The antibody Fv covered a patch of bacterial acylphosphatase made of a helix bearing tryptophans and charged side chains, the glycine-rich loop before it, and a second loop nearby. Every structure and binding effect here was computed, and none was measured.

The target sequence: MNDNGEKRKALRLHGRVQGVGFRWWAQRQGERLQLRGFVRNCPDGTVEIAFAGPAAGVDEMSRLLQDGPRTARVDRVESLPEPDSLPDSFRIGGP

The starting Fv: VH: QVQLVQSGAEVKKPGASVKVSCKASGYTFTTHFMHWVRQAPGQGLEWMGYINPLSGDAKYNEKFKGKATMTSDTSASTAYMELSSLRSDDTAVYYCARELSPLKVYFAYWGQGTTVTVSS VL: DIVMTQSPSTLSASVGDRVTITCKASQSFDDVLAWYQQKPGKAPKLLISDADILESGVPSRFSGSGSGTEFTLTISSLQPDDFATYFCQQYNDGPLTFGQGTKLEIK

Antibody residues are marked heavy or light and numbered sequentially along each chain; unmarked residues belong to the target. Each mutant was built on the running best and displaced it only by ranking higher.

We began with heavy F33→D and light V32→I. The phenylalanine had rested on R28, E31 and R32, the valine on V20 and T71. Once both were replaced, predicted binding was far looser. No reliable pose emerged, so contacts could not assign the blame.

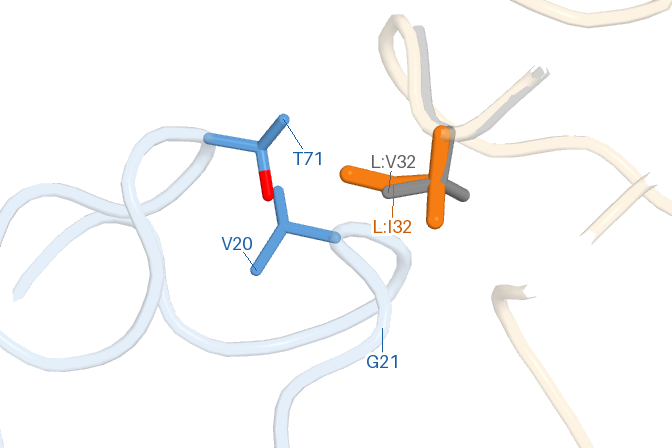
Light V32→I laid onto the earlier pose near V20, G21 and T71, with the old side chain gray, the new orange and target residues blue. In every panel, a dashed line is a polar contact in that particular model; the text goes by what most predictions agree on, which may be fewer bonds.

Let's talk about heavy K59→H with light D31→L. The lysine had formed a salt bridge with E31, and the aspartate had leaned on T71. The pair helped predicted binding and was carried forward. Histidine only grazed Q27 and E31, while leucine stayed against T71, perhaps suiting its methyl group better than a charge had.

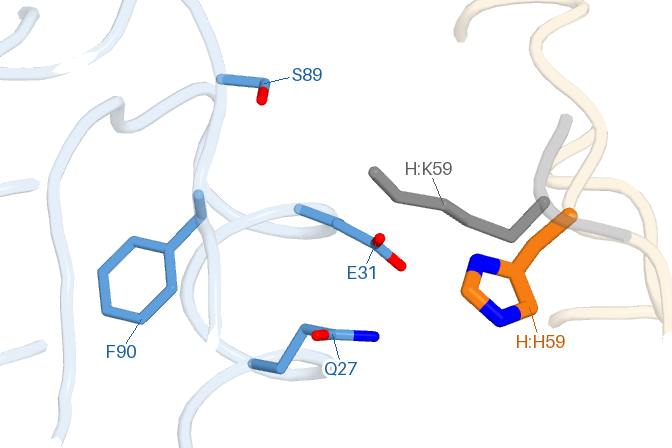
Heavy K59→H with Q27, E31, S89 and F90.

Light F29→S removed a CDR-L1 ring that had just brushed G19. All told, modelled binding was weaker. Serine made no lasting target contact, although light Y91 now met W24. The ring may have supported its own loop.

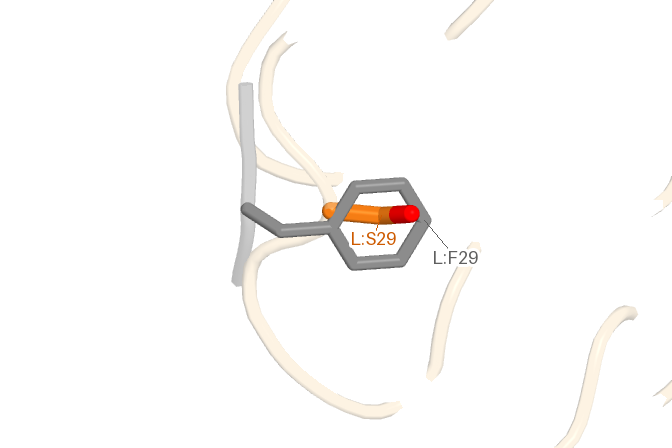
Light F29→S, with the old binder laid onto the new pose.

Heavy Y50→W enlarged a CDR-H2 residue that lay against W24 and hydrogen-bonded to E31. With it, the modelled Fv appeared to bind about as tightly. Tryptophan kept both interactions and also pressed on R28 and E31, suggesting that tyrosine already supplied what mattered.

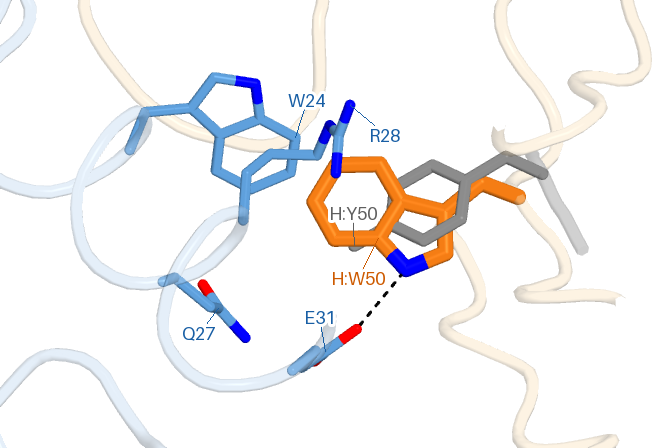
Heavy Y50→W with W24, Q27, R28 and E31.

Next came heavy N52→K and heavy P102→L. The asparagine had skimmed E31 and R32; the proline had touched R32 and hydrogen-bonded to Q29 through its backbone. In predicted binding, this set roughly matched the running best. Lysine hardly reached E31, and leucine preserved both proline contacts, which probably explained the tie.

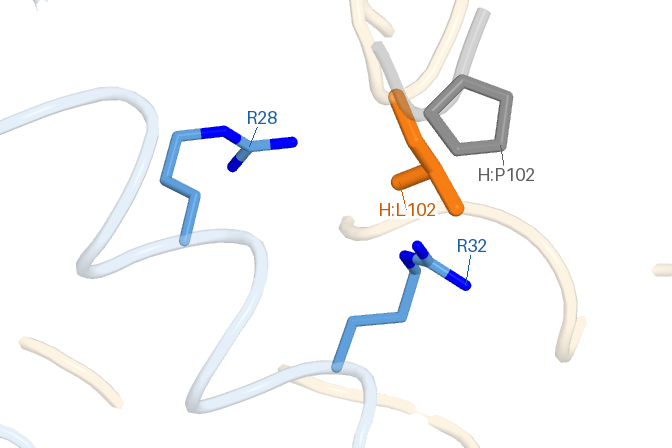
Heavy P102→L beside R28 and R32.

Heavy F33→L replaced the CDR-H1 ring lying on R28 and R32. Once leucine was in, the Fv was predicted to bind more loosely. Only the R28 contact survived, and heavy D57 came near the like-charged E31. A broad aromatic face probably spanned the two arginines better.

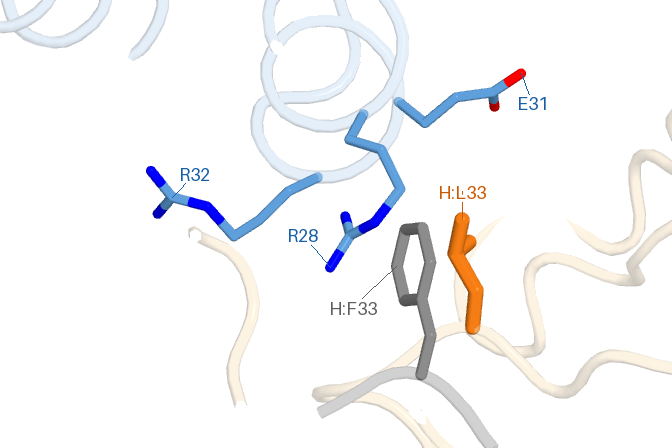
Heavy F33→L with R28, E31 and R32.

Consider light L96→Y, in CDR-L3, where leucine had sat against W24. It left predicted binding about unchanged. Tyrosine kept that contact and added a hydrogen bond to it. Heavy H59 also settled onto W24, but heavy V105 left it, so gains and losses may have cancelled.

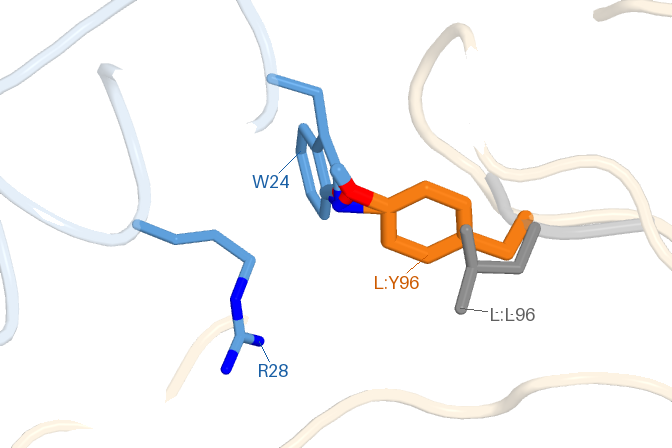
Light L96→Y beside W24 and R28.

Heavy F33→E came with light Y91→L. The phenylalanine had covered R28 and R32, while the tyrosine had scarcely reached G21 and W24. Altogether, computed binding was far weaker, with no dependable pose. An acid near arginines evidently did not make up for losing two rings, though neither replacement was tested alone.

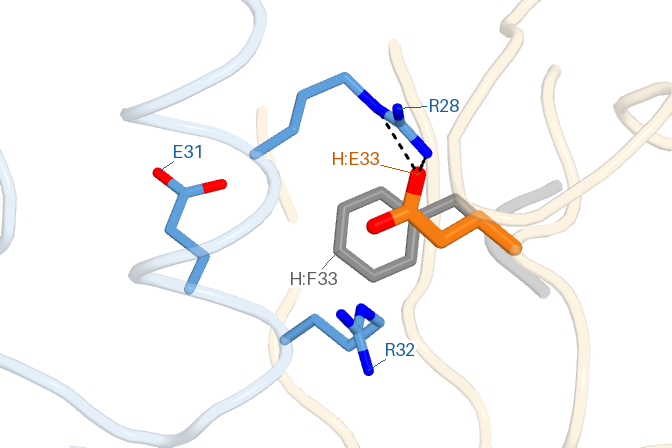
Heavy F33→E with R28, E31 and R32.

Heavy P102→Y and light D50→L changed the proline at Q29 and R32 and the CDR-L2 aspartate salt-bridged to R70. With these, the modelled Fv appeared to bind less tightly. Tyrosine kept the proline's contacts and added packing on Q29, but leucine merely brushed R70 and T71. The lost charge pair was the likelier cause.

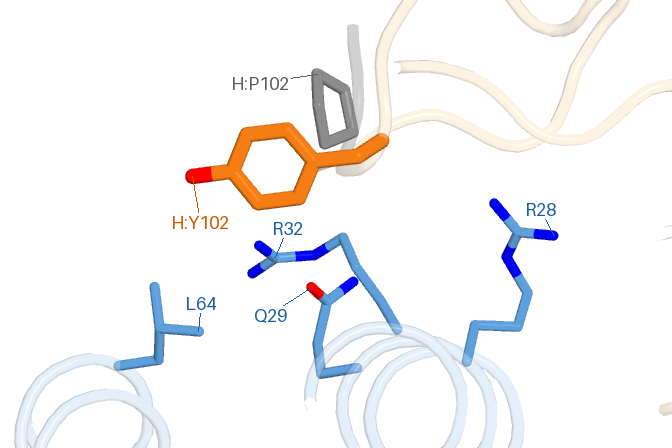
Heavy P102→Y among R28, Q29, R32 and L64.

Light D93→E lengthened a CDR-L3 acid that had only skirted R23, W24 and I92. It outperformed the running best in predicted binding and was kept. Glutamate formed a salt bridge with R23, presumably because one more methylene brought its charge within easier reach.

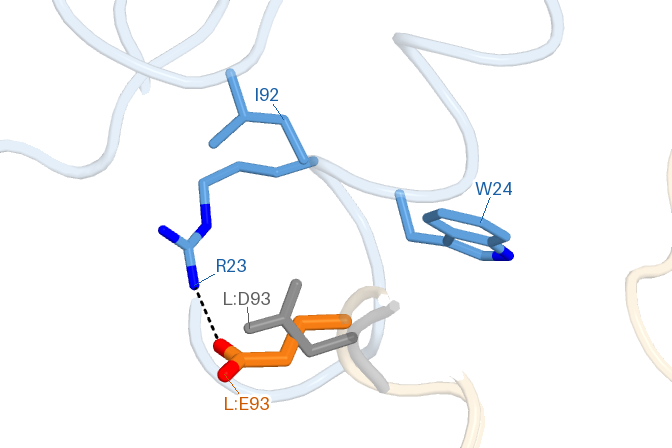
Light D93→E with the target's R23, W24 and I92.

Heavy N52→S and light Y91→A shortened two residues with faint contacts, the first to E31 and R32, the second to G21 and W24. Once both were in place, predicted binding was far looser. No trustworthy pose remained to explain it, though the tyrosine may have braced the surrounding loops.

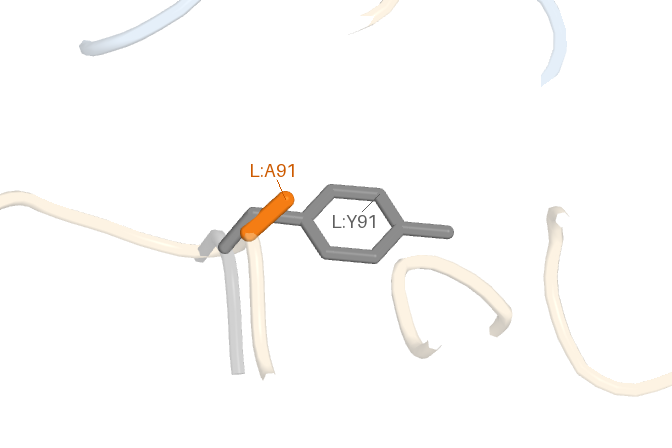
Light Y91→A, with no target residue close enough to draw.

Let's turn to light L31→F, where leucine had rested on T71. It made little difference to predicted binding. Phenylalanine reached R16 and V20 as well as T71, so leucine apparently already provided the useful nonpolar surface.

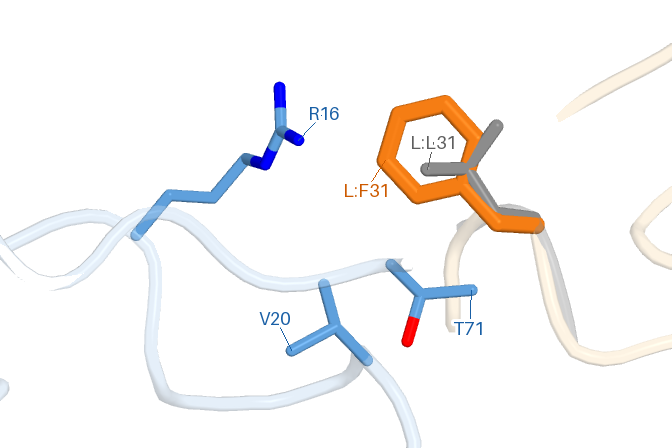
Light L31→F with R16, V20 and T71.

Heavy L103→V came with light L31→I. The heavy leucine had lightly touched W25, Q29, R32 and L64, and the light one had lain on T71. All told, the mutant bound more weakly in the model. Valine settled on W25, isoleucine kept T71, and light D30 gained an R16 salt bridge and contact with V20. These contacts did not explain the loss.

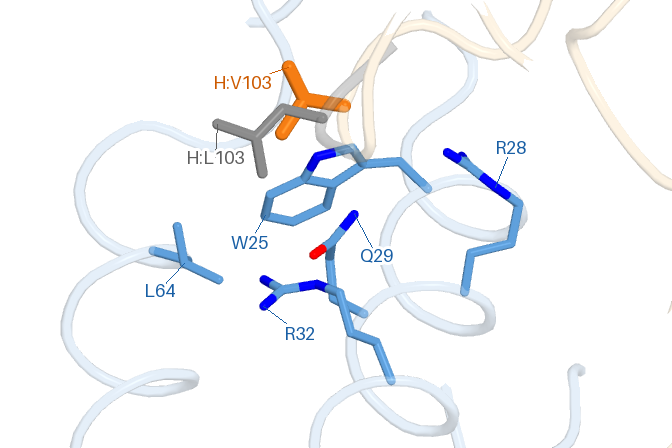
Heavy L103→V among W25, R28, Q29, R32 and L64.

Heavy K104→D reversed a charge close to the similarly charged R70, while light F29→T removed a ring then resting on G19. With both, the modelled Fv appeared to hold less tightly. Aspartate paired with R70 and made a backbone hydrogen bond to R28, but threonine hardly reached G19. Light D30 lost its backbone bond to G19 while gaining R16 and V20. As with serine, losing light F29 may have unsettled CDR-L1.

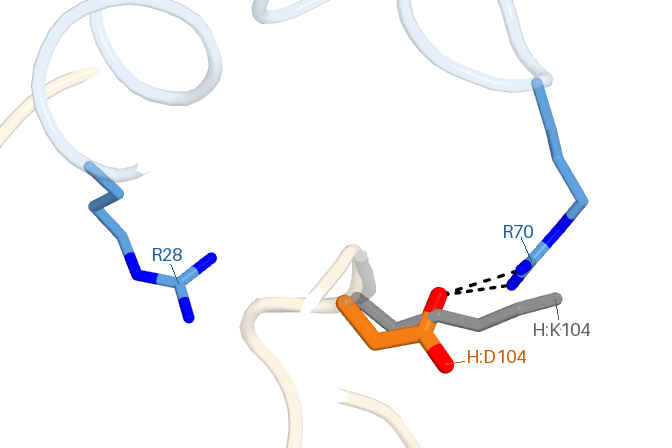
Heavy K104→D with R28 and R70.

Light D30→N and light N92→D moved a negative charge between loops. The old residues had hydrogen-bonded to the backbones of G19 and G21, respectively. This set fell short of the running best in predicted binding. Both bonds survived, and the new aspartate also touched G19 and bonded to the V20 backbone. Burying its charge may have been costly, as may removing an acid near R16.

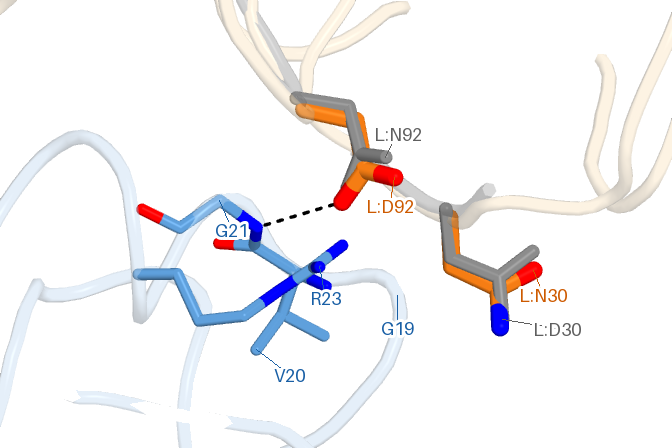
Light N92→D and light D30→N with G19, V20, G21 and R23.

Heavy H59→K restored the starting lysine where histidine had grazed W24, Q27 and E31. Once lysine was back, predicted binding tightened, and this became the running best. Lysine lay against W24, perhaps helped by its long, flexible chain, and light I53 met R70. By inference, light D31→L had driven the earlier paired gain.

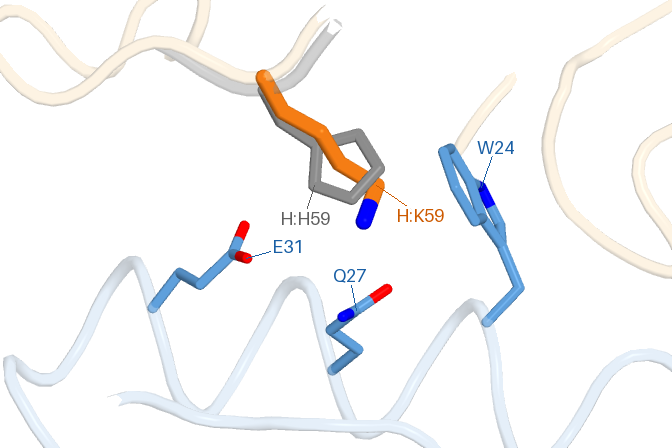
Heavy H59→K with W24, Q27 and E31.

Now take heavy M34→I in CDR-H1 and heavy A108→G in CDR-H3, where neither old residue had steadily touched the target. The pair greatly helped predicted binding and was carried forward. The new residues made no steady contact either. They may have adjusted the shape of the loops, but contacts offered no explanation, and neither could be credited alone.

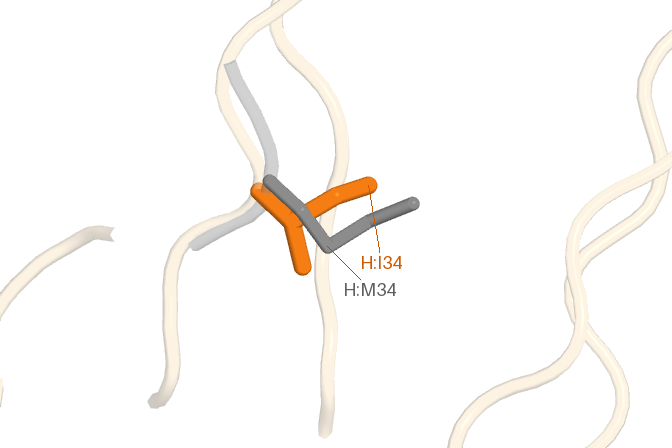
Heavy M34→I, with no target residue close enough to draw.

Heavy V105→D put an acid where a CDR-H3 valine had nestled among W24, W25 and R28. Overall, computed binding was far weaker. Aspartate still lay against W24 and R28, even adding a hydrogen bond and a salt bridge, respectively, but it lost W25. Heavy L103 also left L64, and light D50 shifted its packing from T71 to R70. The new bonds probably could not repay stripping water from a charge between tryptophans.

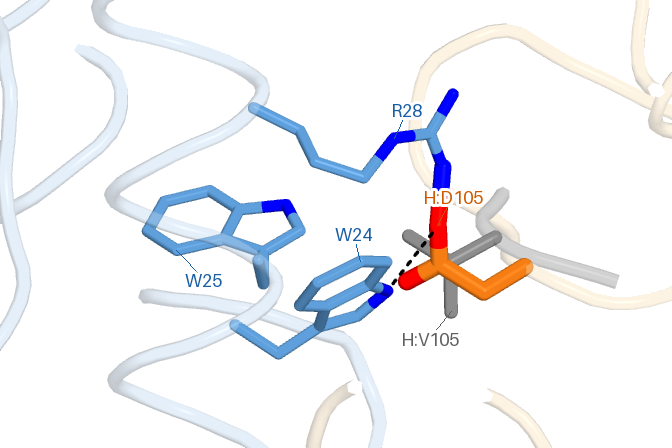
Heavy V105→D among W24, W25 and R28.

The best design overall combined heavy M34→I, heavy A108→G, light D31→L and light D93→E. Its interface was confidently modelled, and its predicted binding ranked far above the start.

Its sequence: VH: QVQLVQSGAEVKKPGASVKVSCKASGYTFTTHFIHWVRQAPGQGLEWMGYINPLSGDAKYNEKFKGKATMTSDTSASTAYMELSSLRSDDTAVYYCARELSPLKVYFGYWGQGTTVTVSS VL: DIVMTQSPSTLSASVGDRVTITCKASQSFDLVLAWYQQKPGKAPKLLISDADILESGVPSRFSGSGSGTEFTLTISSLQPDDFATYFCQQYNEGPLTFGQGTKLEIK

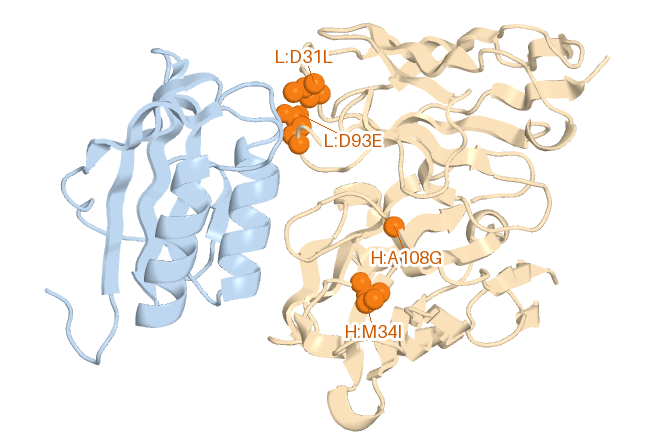
The whole final complex, with the target pale blue, the binder pale orange and side chains differing from the start as orange spheres.

So what did this target want? Along the helix, the predictions favored nonpolar cover for W24 from heavy V105, heavy W47 and light L96, with aromatic faces at heavy F33 and heavy Y50. Around these, heavy E99 paired with R28 and heavy K59 with E31. At the loops, they favored leucine or phenylalanine at light 31 against T71, and designs that kept light D50 for R70, light D30 for R16 and G19, and neutral light N92 for G21. Glutamate was preferred at light 93, although its R23 bridge did not appear in the final model. Away from the target, heavy I34 and heavy G108 were favored as a pair.

The predictions argued against an acid at heavy 105 and against losing the rings of heavy F33 or light F29. The same may hold for light Y91, which was only replaced alongside other residues. Extra contacts alone were a poor guide: several mutants gained them and ranked no higher.